Editing a minibinder against a ChrR-like cupin domain

The site on this ChrR-like cupin domain-containing protein posed a mixed chemical problem. Formed largely from loops and short stretches of strand, it set glutamates and lysines beside prolines, glycines and scattered hydrophobic side chains. A binder had to cover the nonpolar patches while leaving each nearby charge either a partner or access to water.

Target sequence: MNINTGTFKSLEVLVNTTELNDDEWINFPEYGFRQYFLWKNVDTGGTIALLEFQKGGCIPIKHIHASNQFMFCLEGEYEYIDVGFMLKSGCFYMNPKDHPHGPTLAHQFSRLIEIYDGPHYYEKPAYHTDESIGDFVKKENQENRLKQ

Starting minibinder, 91 residues: MSENVEIIKEEEDILVVKLKLKSGRELKLALAKMKVEEDGKKIYAFKLIIADGKKGLENLELFKSNPEDEEVRKKAIEKFKEIIEELEKND

The predicted pose of the binder on its target:
């Protein structure tokens, strides 16, 4: 058993989301949303982040994730357009690895907790920059895809 | 043409419609007034969001405005209608 492999067990995290450091937000101004990482597991690539979408904010493409994604809507009306459902306050949505979803649209200001249990993406999505990408693909997964 | 448009949400700062094209494609379009920052000041931009599940989503900035500029809102709505007409013609 490797007790020291996860950052979660070796470093407690307490965050007051009313006192966030403005410099730590990753902004996507073209798409009207921003992301704040609350916690990262450097061993697995998993993360927990706060997402905020202003009214009209969106994720622009239908896409898949390399790991399971868990979404909890704290506030708002956040629509998954292609599948036709809306996350409202209190809604929980688990999007399994490799399941296509999106694009999305925030019908009003929306705040969500986004959790991944591993790397986010196999390849950088077009709407991300190198600076805005969290840990999205372990190198071995990328190399295996390139050999196909 | 307006017969193929279903209004999903109509509020002062966001209009969401579903457009059913002759080809059978369904698009979701939204015209949203969004806060943006320009030169350290917060202003508004009217942005068009077009969701096409096949191509993804297009997000265009149409106009920038002060919060109380109703004439810019009217122009944004007219541009929104023009874009819908173009989408129908180019289907």
């Amino acid at each position: 058993m490797n007790i020291n492999t996860g950052t979660f067990k070796s470093l407690e995290v307490l965050v007051n989301t009313t006192e966030l450091n403005d410099d730590e937000w990753i902004n996507f101004p073209e798409y009207g949303f921003r992301q704040y990482f609350l916690w990262k597991n450097v061993d697995t690539g998993g993360t927990i982040a706060l997402l905020e979408f202003q009214k009209g904010g969106c994720i622009p493409i239908k896409h898949i994730h390399a790991s399971n994604q868990f979404m909890f809507c704290l506030e708002g009306e956040y629509e998954y357009i292609d599948v036709g459902f809306m996350l409202k306050s209190g809604c929980f949505y688990m999007n399994p690895k490799d399941h296509p979803h999106g694009p999305t649209l925030a019908h009003q200001f929306s705040r969500l907790i986004e959790i991944y249990d591993g790397p986010h993406y196999y390849e950088k999505p077009a709407y991300h920059t190198d600076e805005s990408i969290g840990d999205f693909v372990k190198k071995e997964n990328q190399e295996n895809r390139l050999k196909q | 043409m307006s017969e193929n448009v279903e209004i999903i949400k109509e509020e002062e700062d966001i209009l969401v419609v579903k457009l059913k094209l002759k080809s059978g494609r369904e698009l979701k379009l939204a015209l949203a007034k969004m806060k943006v920052e320009e030169d350290g000041k917060k202003i508004y931009a009217f942005k068009l969001i077009i969701a096409d599940g096949k191509k993804g989503l297009e997000n265009l900035e149409l106009f920038k405005s002060n919060p109380e500029d109703e004439e810019v809102r009217k122009k944004a709505i007219e541009k929104f209608k023009e874009i819908i007409e173009e989408l129908e013609k180019n289907d």

All structures and binding outcomes here were computed by prediction, and none was measured at the bench.

The binder met the site with its β-strands. Its Glu11 and Asp13 paired with target Lys55, while its Lys9 and Lys28 paired with target Glu77 and Glu79, respectively. Binder Ile14, Met34, Ile49, Ala51 and Leu57 supplied much of the nonpolar packing. Each variant was made by editing the best binder so far, called the template, and was compared with it.

1. Met34→Ile/Lys47→Gly/Leu57→Ile/Asn59→Gln scored below the starting template. Binder Lys47 and Asn59 had hydrogen-bonded to the backbone of target Glu30, Met34 had rested on target Gln54 and Gly56, and Leu57 on target Cys58, Pro60 and Pro103. Glycine could not replace a lysine side chain and tends to destabilize strands, which may have mattered. The variant could not be placed reliably, however, so its contacts were unknown.

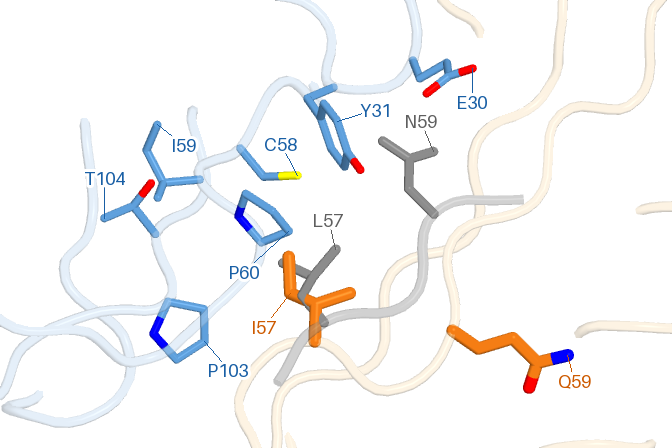
Leu57→Ile/Asn59→Gln near target Glu30, Tyr31, Cys58, Pro60 and Pro103, with old side chains gray, new ones orange and target residues blue. Here and below, any dashes link polar atoms that lie close in one sampled model; the description keeps to bonds found in a majority of the models.

2. With Met34→Ile alone, the modelled interface improved. On strand 3, isoleucine kept the contact with target Gly56 and exchanged target Gln54 for Tyr31. The pose shifted: binder Ile14 and Ala32 reached target Gly56, and binder Lys9 hydrogen-bonded to target His107, while binder Lys28, Ile49 and Leu57 lost some packing. A stiff, β-branched side chain suits a strand and may have fitted better against the exposed backbone at a glycine. This variant became the template.

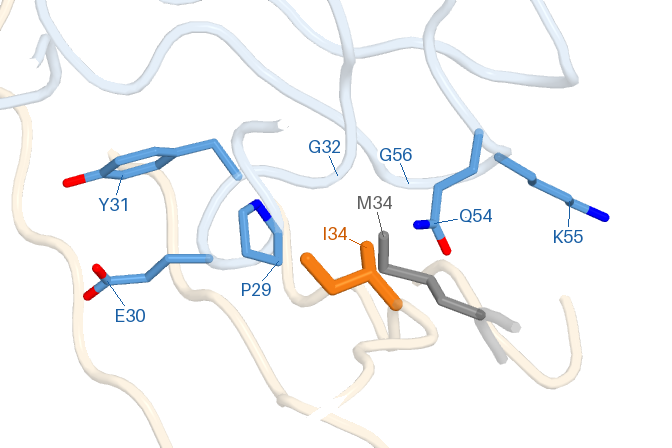
Met34→Ile beside target Tyr31, Gln54 and Gly56.

3. Asp13→Asn/Ile34→Thr/Ile50→Leu/Leu62→Gln sharply decreased predicted affinity, and no dependable pose emerged. Asparagine removed a charge that had paired with target Lys55, and threonine put a hydroxyl where isoleucine had covered target Tyr31 and Gly56. Either could have been costly. Binder Ile50 and Leu62 had made little or no contact.

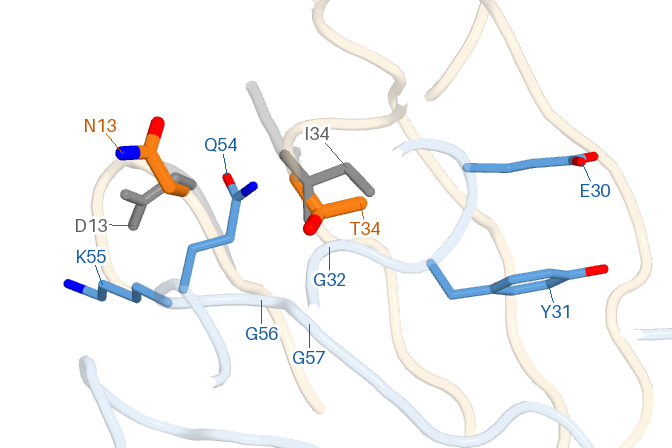
Ile34→Thr/Asp13→Asn, overlaid on the template's pose, near target Tyr31, Lys55 and Gly56.

4. Lys9→Arg/Glu11→Phe/Ile14→Val/Lys33→Glu scored far below the template, with its position on the target unresolved. Arginine preserved the charge facing target Glu77, but phenylalanine could not maintain the salt bridge from strand 1 to target Lys55. Valine also shortened a side chain that had lain against target Lys55, Gly56 and His107. The individual costs could not be separated.

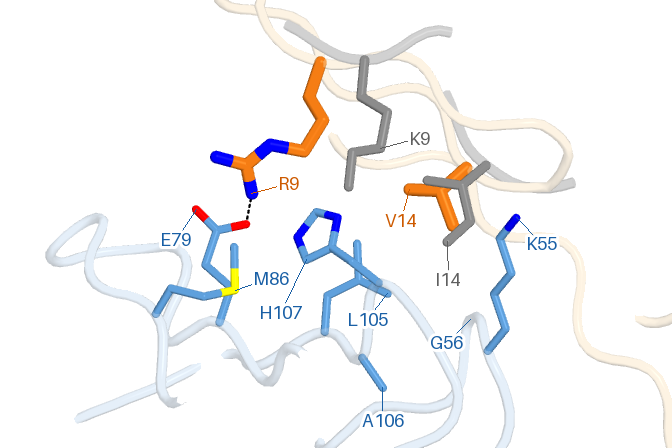
Ile14→Val/Lys9→Arg near target Lys55, Gly56, Leu105 and His107.

5. The modelled interface deteriorated greatly with Lys9→Asp/Ile14→Glu/Ala32→Ser/Ala51→Arg. Without a trustworthy pose, only the old contacts offered clues. Aspartate reversed the charge opposite target Glu77, and glutamate put a charge at a packing position on strand 2. Arginine may also have been too large where alanine had fitted against target Ile81, Asp82 and Pro103.

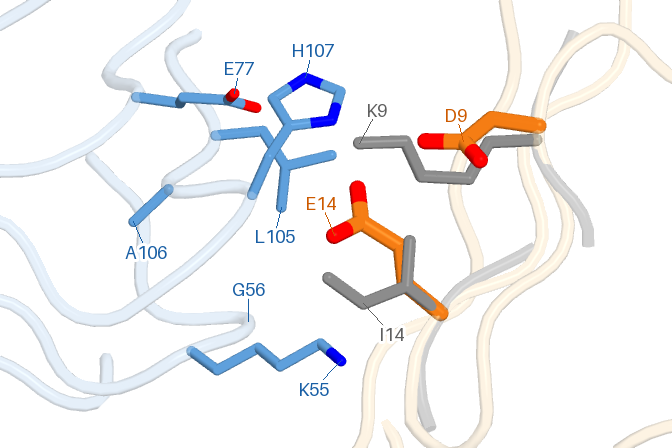
Ile14→Glu/Lys9→Asp, overlaid on the template's pose, near target Lys55, Glu77 and His107.

6. Ala51→Val decreased predicted affinity. On strand 4, valine still touched target Ile81 and Pro103 but no longer Asp82. Elsewhere, binder Val16 gained contact with target His107, but binder Lys9 lost its hydrogen bond there, and binder Ile14 and Ile34 left target Gly56 and Tyr31, respectively. The added methyl groups may have nudged the sheet out of place, showing how a small edit can be felt across an interface.

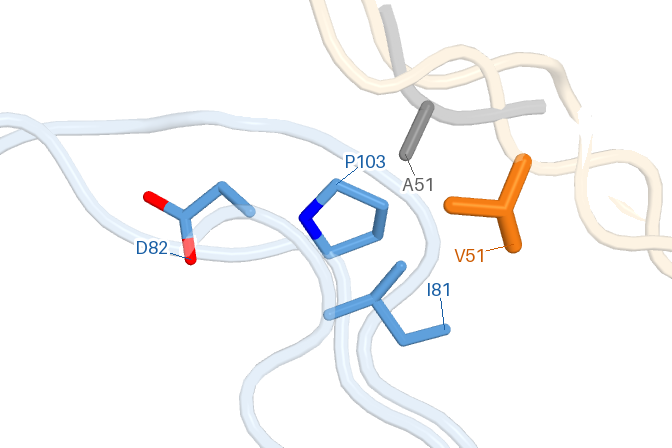
Ala51→Val facing target Ile81, Asp82 and Pro103.

7. Asp52→Val scored below the template. This strand 4 aspartate had only grazed target Asp82, and valine made no lasting contact. Removing an acid near another acid might have been expected to help. Binder Lys9 lost its packing against target His107, but the local contacts did not explain the decline.

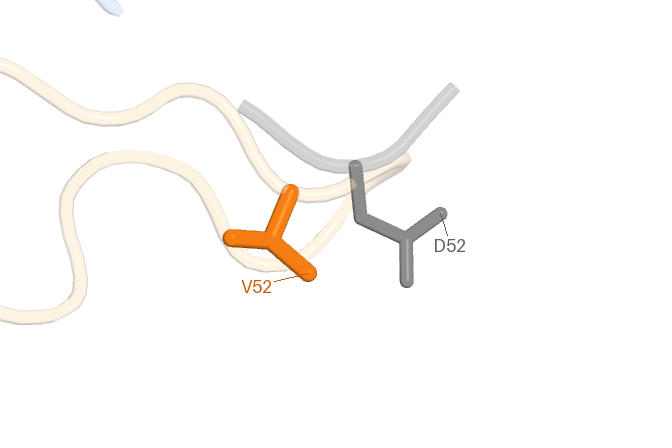
Asp52→Val, with no target residue near enough to be drawn.

8. For Asp13→Trp/Ile14→Met/Lys28→Asn/Leu60→Met, predicted affinity decreased steeply and the binding geometry was uncertain. Binder Asp13 and Lys28 had formed salt bridges with target Lys55 and Glu79, which neutral replacements could not sustain. That loss was a plausible cause, as was the bulk of tryptophan beside a newly flexible residue 14.

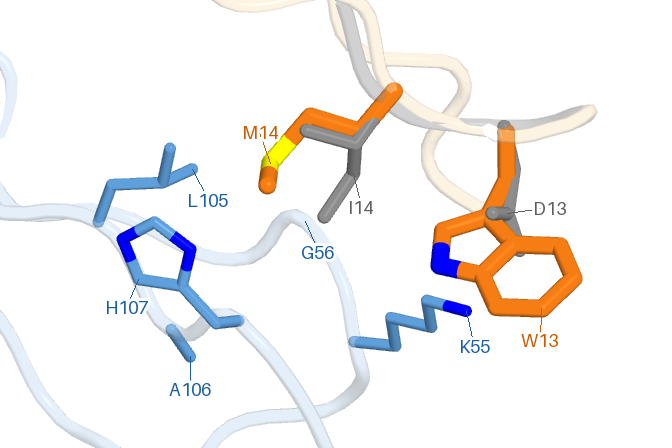
Ile14→Met/Asp13→Trp, overlaid on the template's pose, near target Lys55, Gly56 and His107.

9. Ile34→Phe/Ile50→Tyr/Gly56→Gln/Glu58→Tyr scored below the template and yielded no reliable complex. Binder Ile50, Gly56 and Glu58 had merely brushed the target, whereas Ile34 had sat against target Tyr31 and Gly56. A phenyl ring may have fitted that space poorly, though this edit was not isolated.

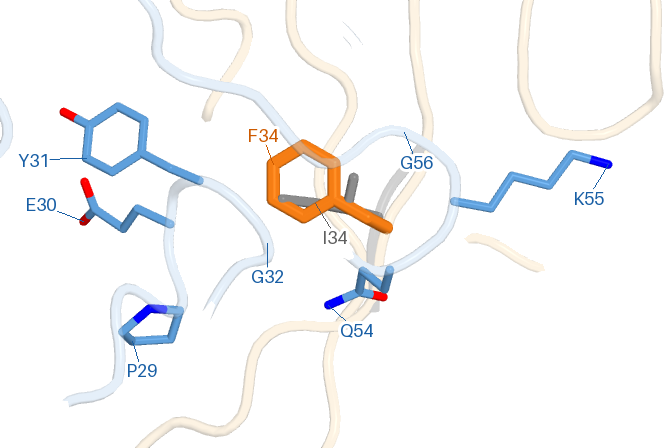
Ile34→Phe beside target Tyr31, Gln54 and Gly56.

10. Asp13→Tyr alone made the modelled interface deteriorate severely, leaving no credible pose. This loop aspartate had both rested against target Lys55 and paired with its charge. Tyrosine can lie along a lysine but offers no negative charge. The single edit showed that the position was sensitive, probably because of the salt bridge, although bulk or loop shape could also have contributed.

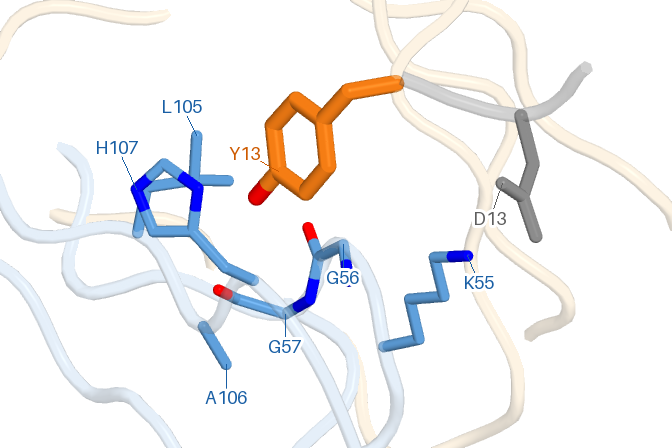
Asp13→Tyr, overlaid on the template's pose, near target Lys55, Gly56 and His107.

11. Ala30→Tyr/Ile34→Phe/Lys47→Val/Glu58→Ile scored far below the template, and its contacts could not be read with confidence. Valine lacked the amine through which binder Lys47 had bonded to the backbone of target Glu30. The new rings on strand 3 may also have crowded target Leu105 and Gly56.

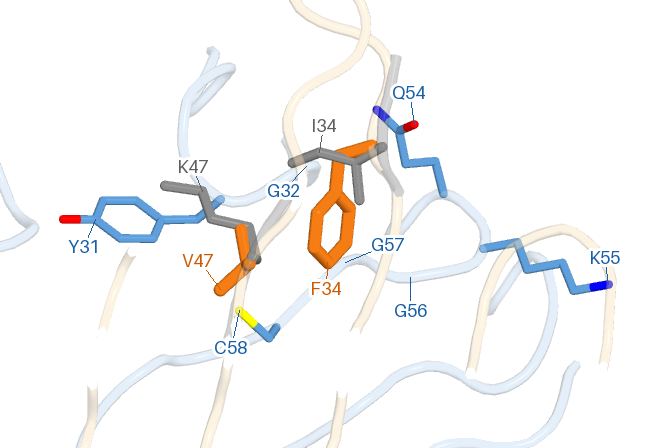
Ile34→Phe/Lys47→Val, overlaid on the template's pose, near target Tyr31, Gln54, Gly56 and Cys58.

12. Predicted affinity decreased with Lys33→Asp, and the pose became uncertain. This strand 3 lysine had made only glancing contact with target Lys55, so simple charge matching would have favored an acid. The contacts left the result unexplained, although aspartate's low preference for strands was one possibility.

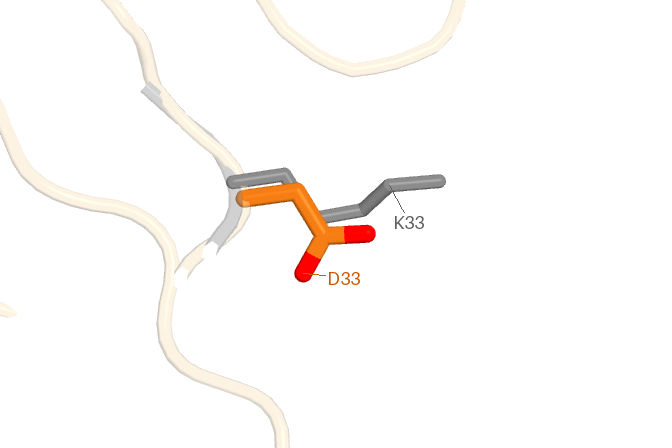
Lys33→Asp, with no target residue within drawing distance.

13. With Glu11→Leu/Val36→Leu/Glu58→Met/Leu60→Tyr, the modelled interface deteriorated greatly and no clear arrangement remained. Leucine at 11 removed a partner for target Lys55, and leucine at 36 reshaped a side chain that had met target Pro29. These were likelier causes than the edits at binder positions 58 and 60, which had scarcely engaged the target.

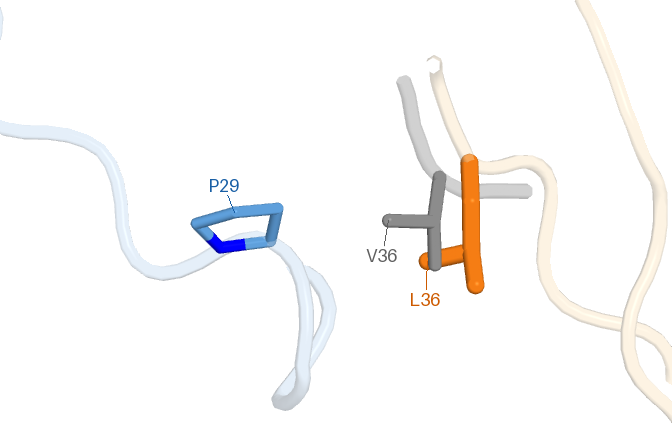
Val36→Leu next to target Pro29.

14. Gly56→Lys scored about level with the template and was not carried forward. This binder glycine, on strand 5, had lain just within reach of target Lys62. The new lysine found no steady partner and probably faced solvent. Binder Ile49 gained contact with target Leu105 without evident benefit.

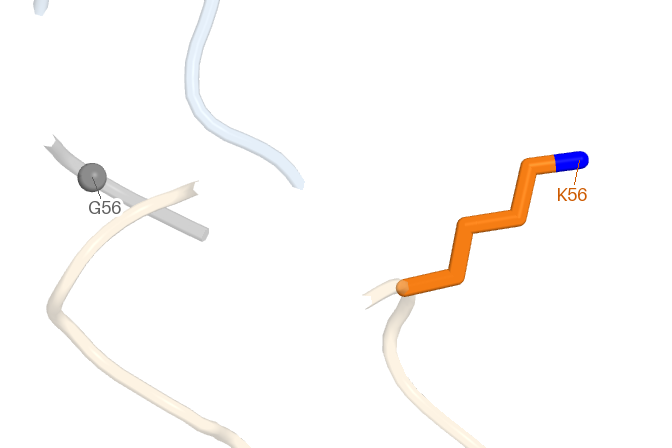
Binder Gly56→Lys, with the template overlaid on the new pose and no target residue close enough to show.

15. Lys9→Glu/Ala30→Thr/Gly53→Arg/Leu60→Asn brought a large decrease in predicted affinity, with no well-defined pose. Binder Lys9 had engaged target Glu77 and His107, so glutamate may have turned attraction into repulsion, as suspected for aspartate in variant 5. Replacing binder Gly53 could also have strained its loop.

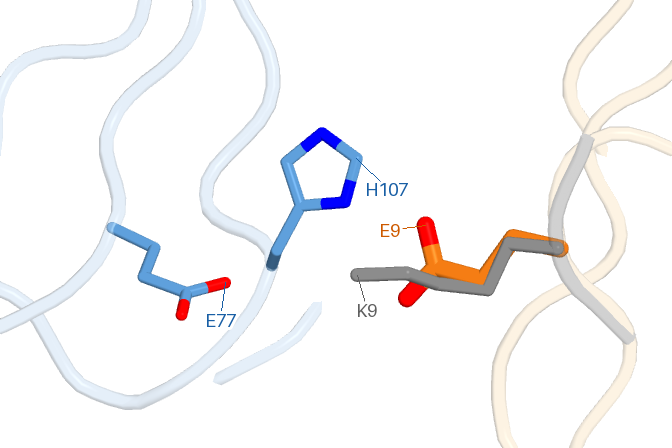
Lys9→Glu, overlaid on the template's pose, near target Glu77 and His107.

16. Asp13→Asn/Lys35→Ile/Ile49→Val/Glu58→Pro scored far below the template and could not be positioned reliably. A charge facing target Lys55 was again lost, and valine trimmed a side chain that had covered target Cys58, Ile81 and Pro103. Proline, lacking a backbone NH, may have disrupted strand 5. Binder Lys35 had bonded to target Gln54 through its backbone, which isoleucine could in principle have done too.

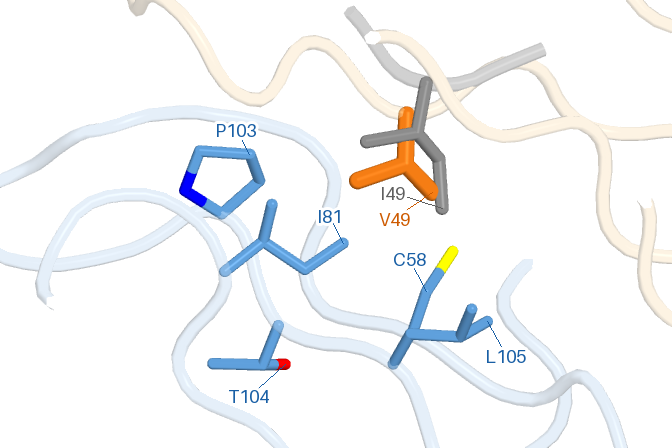
Ile49→Val among target Cys58, Ile81, Pro103 and Leu105.

17. Ile14→Leu/Val36→Ile/Leu57→Ser/Asn59→Phe greatly increased predicted affinity and became the template. In the preceding template, binder Leu57 and Asn59 on strand 5 had no longer held steady contacts. Ser57 now hydrogen-bonded to the backbone of target Pro60 and touched target Pro103, while Phe59 lay against target Tyr31, Cys58 and Pro60. Binder Leu14 exchanged target Gly56 for Leu105 while keeping Lys55 and His107, and binder Ile36 reached target Glu30 as well as Pro29. Binder Lys9 lost its hydrogen bond to target His107, and binder Ile34 left target Tyr31. Aromatic rings pack well against proline and tyrosine, so engaging strand 5 plausibly helped, but no edit could be credited alone.

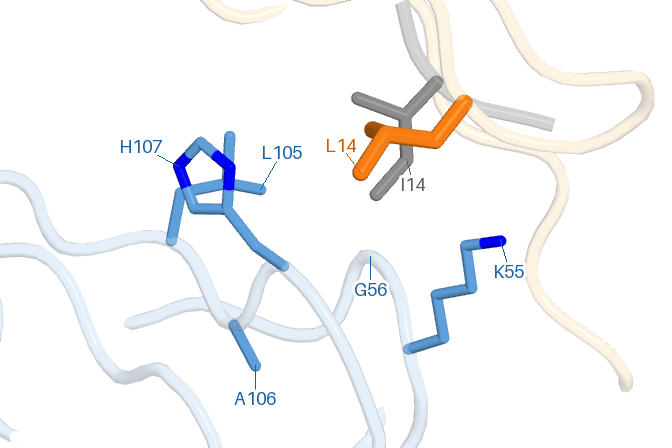
Ile14→Leu beside target Lys55, Gly56, Leu105 and His107.

Variant 17 was the best design overall and scored far above the start. It carried Ile14→Leu/Met34→Ile/Val36→Ile/Leu57→Ser/Asn59→Phe, and its interface was predicted with confidence.

Final sequence: MSENVEIIKEEEDLLVVKLKLKSGRELKLALAKIKIEEDGKKIYAFKLIIADGKKGSEFLELFKSNPEDEEVRKKAIEKFKEIIEELEKND

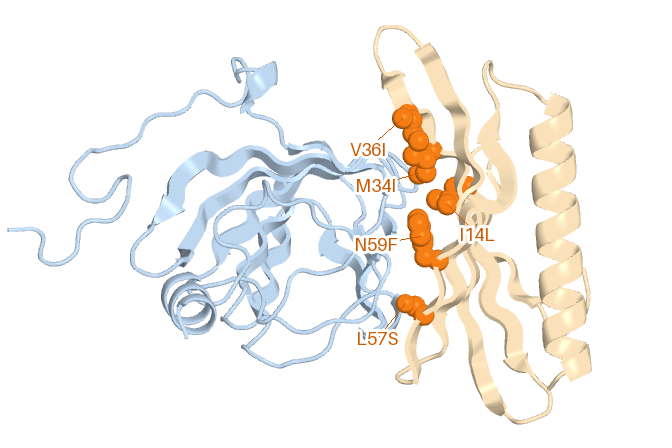
The whole final complex, with the target pale blue, the binder pale orange and side chains that differ from the start as orange spheres.

The predictions favored a binder that combined closely fitted nonpolar side chains with matched charges. Isoleucine at 34, over target Gly56, was the only gain traced to a single edit. Leucine at 14, isoleucine at 36, serine at 57 and phenylalanine at 59 were favored as a set, providing aliphatic packing, a hydrogen bond to the target backbone and a ring against target Tyr31, Cys58 and Pro60. Binder Ile49 and Ala51 completed the packing around target Pro103, with alanine preferred to valine at 51.

Among the polar positions, the best model kept acids at binder 11 and 13 for target Lys55, with the most direct support for Asp13. It also placed binder Lys28 against target Glu79, binder Lys47 and Lys64 against target Glu30, and binder Lys9 along target His107. Single edits argued against tyrosine at 13, aspartate at 33 and valine at 51 or 52, so even positions with little contact were not free to change. Less decisively, because the edits came in groups, the predictions disfavored acids at 9 or 14, threonine or phenylalanine at 34, and removal of the charges at 11, 28 and 47.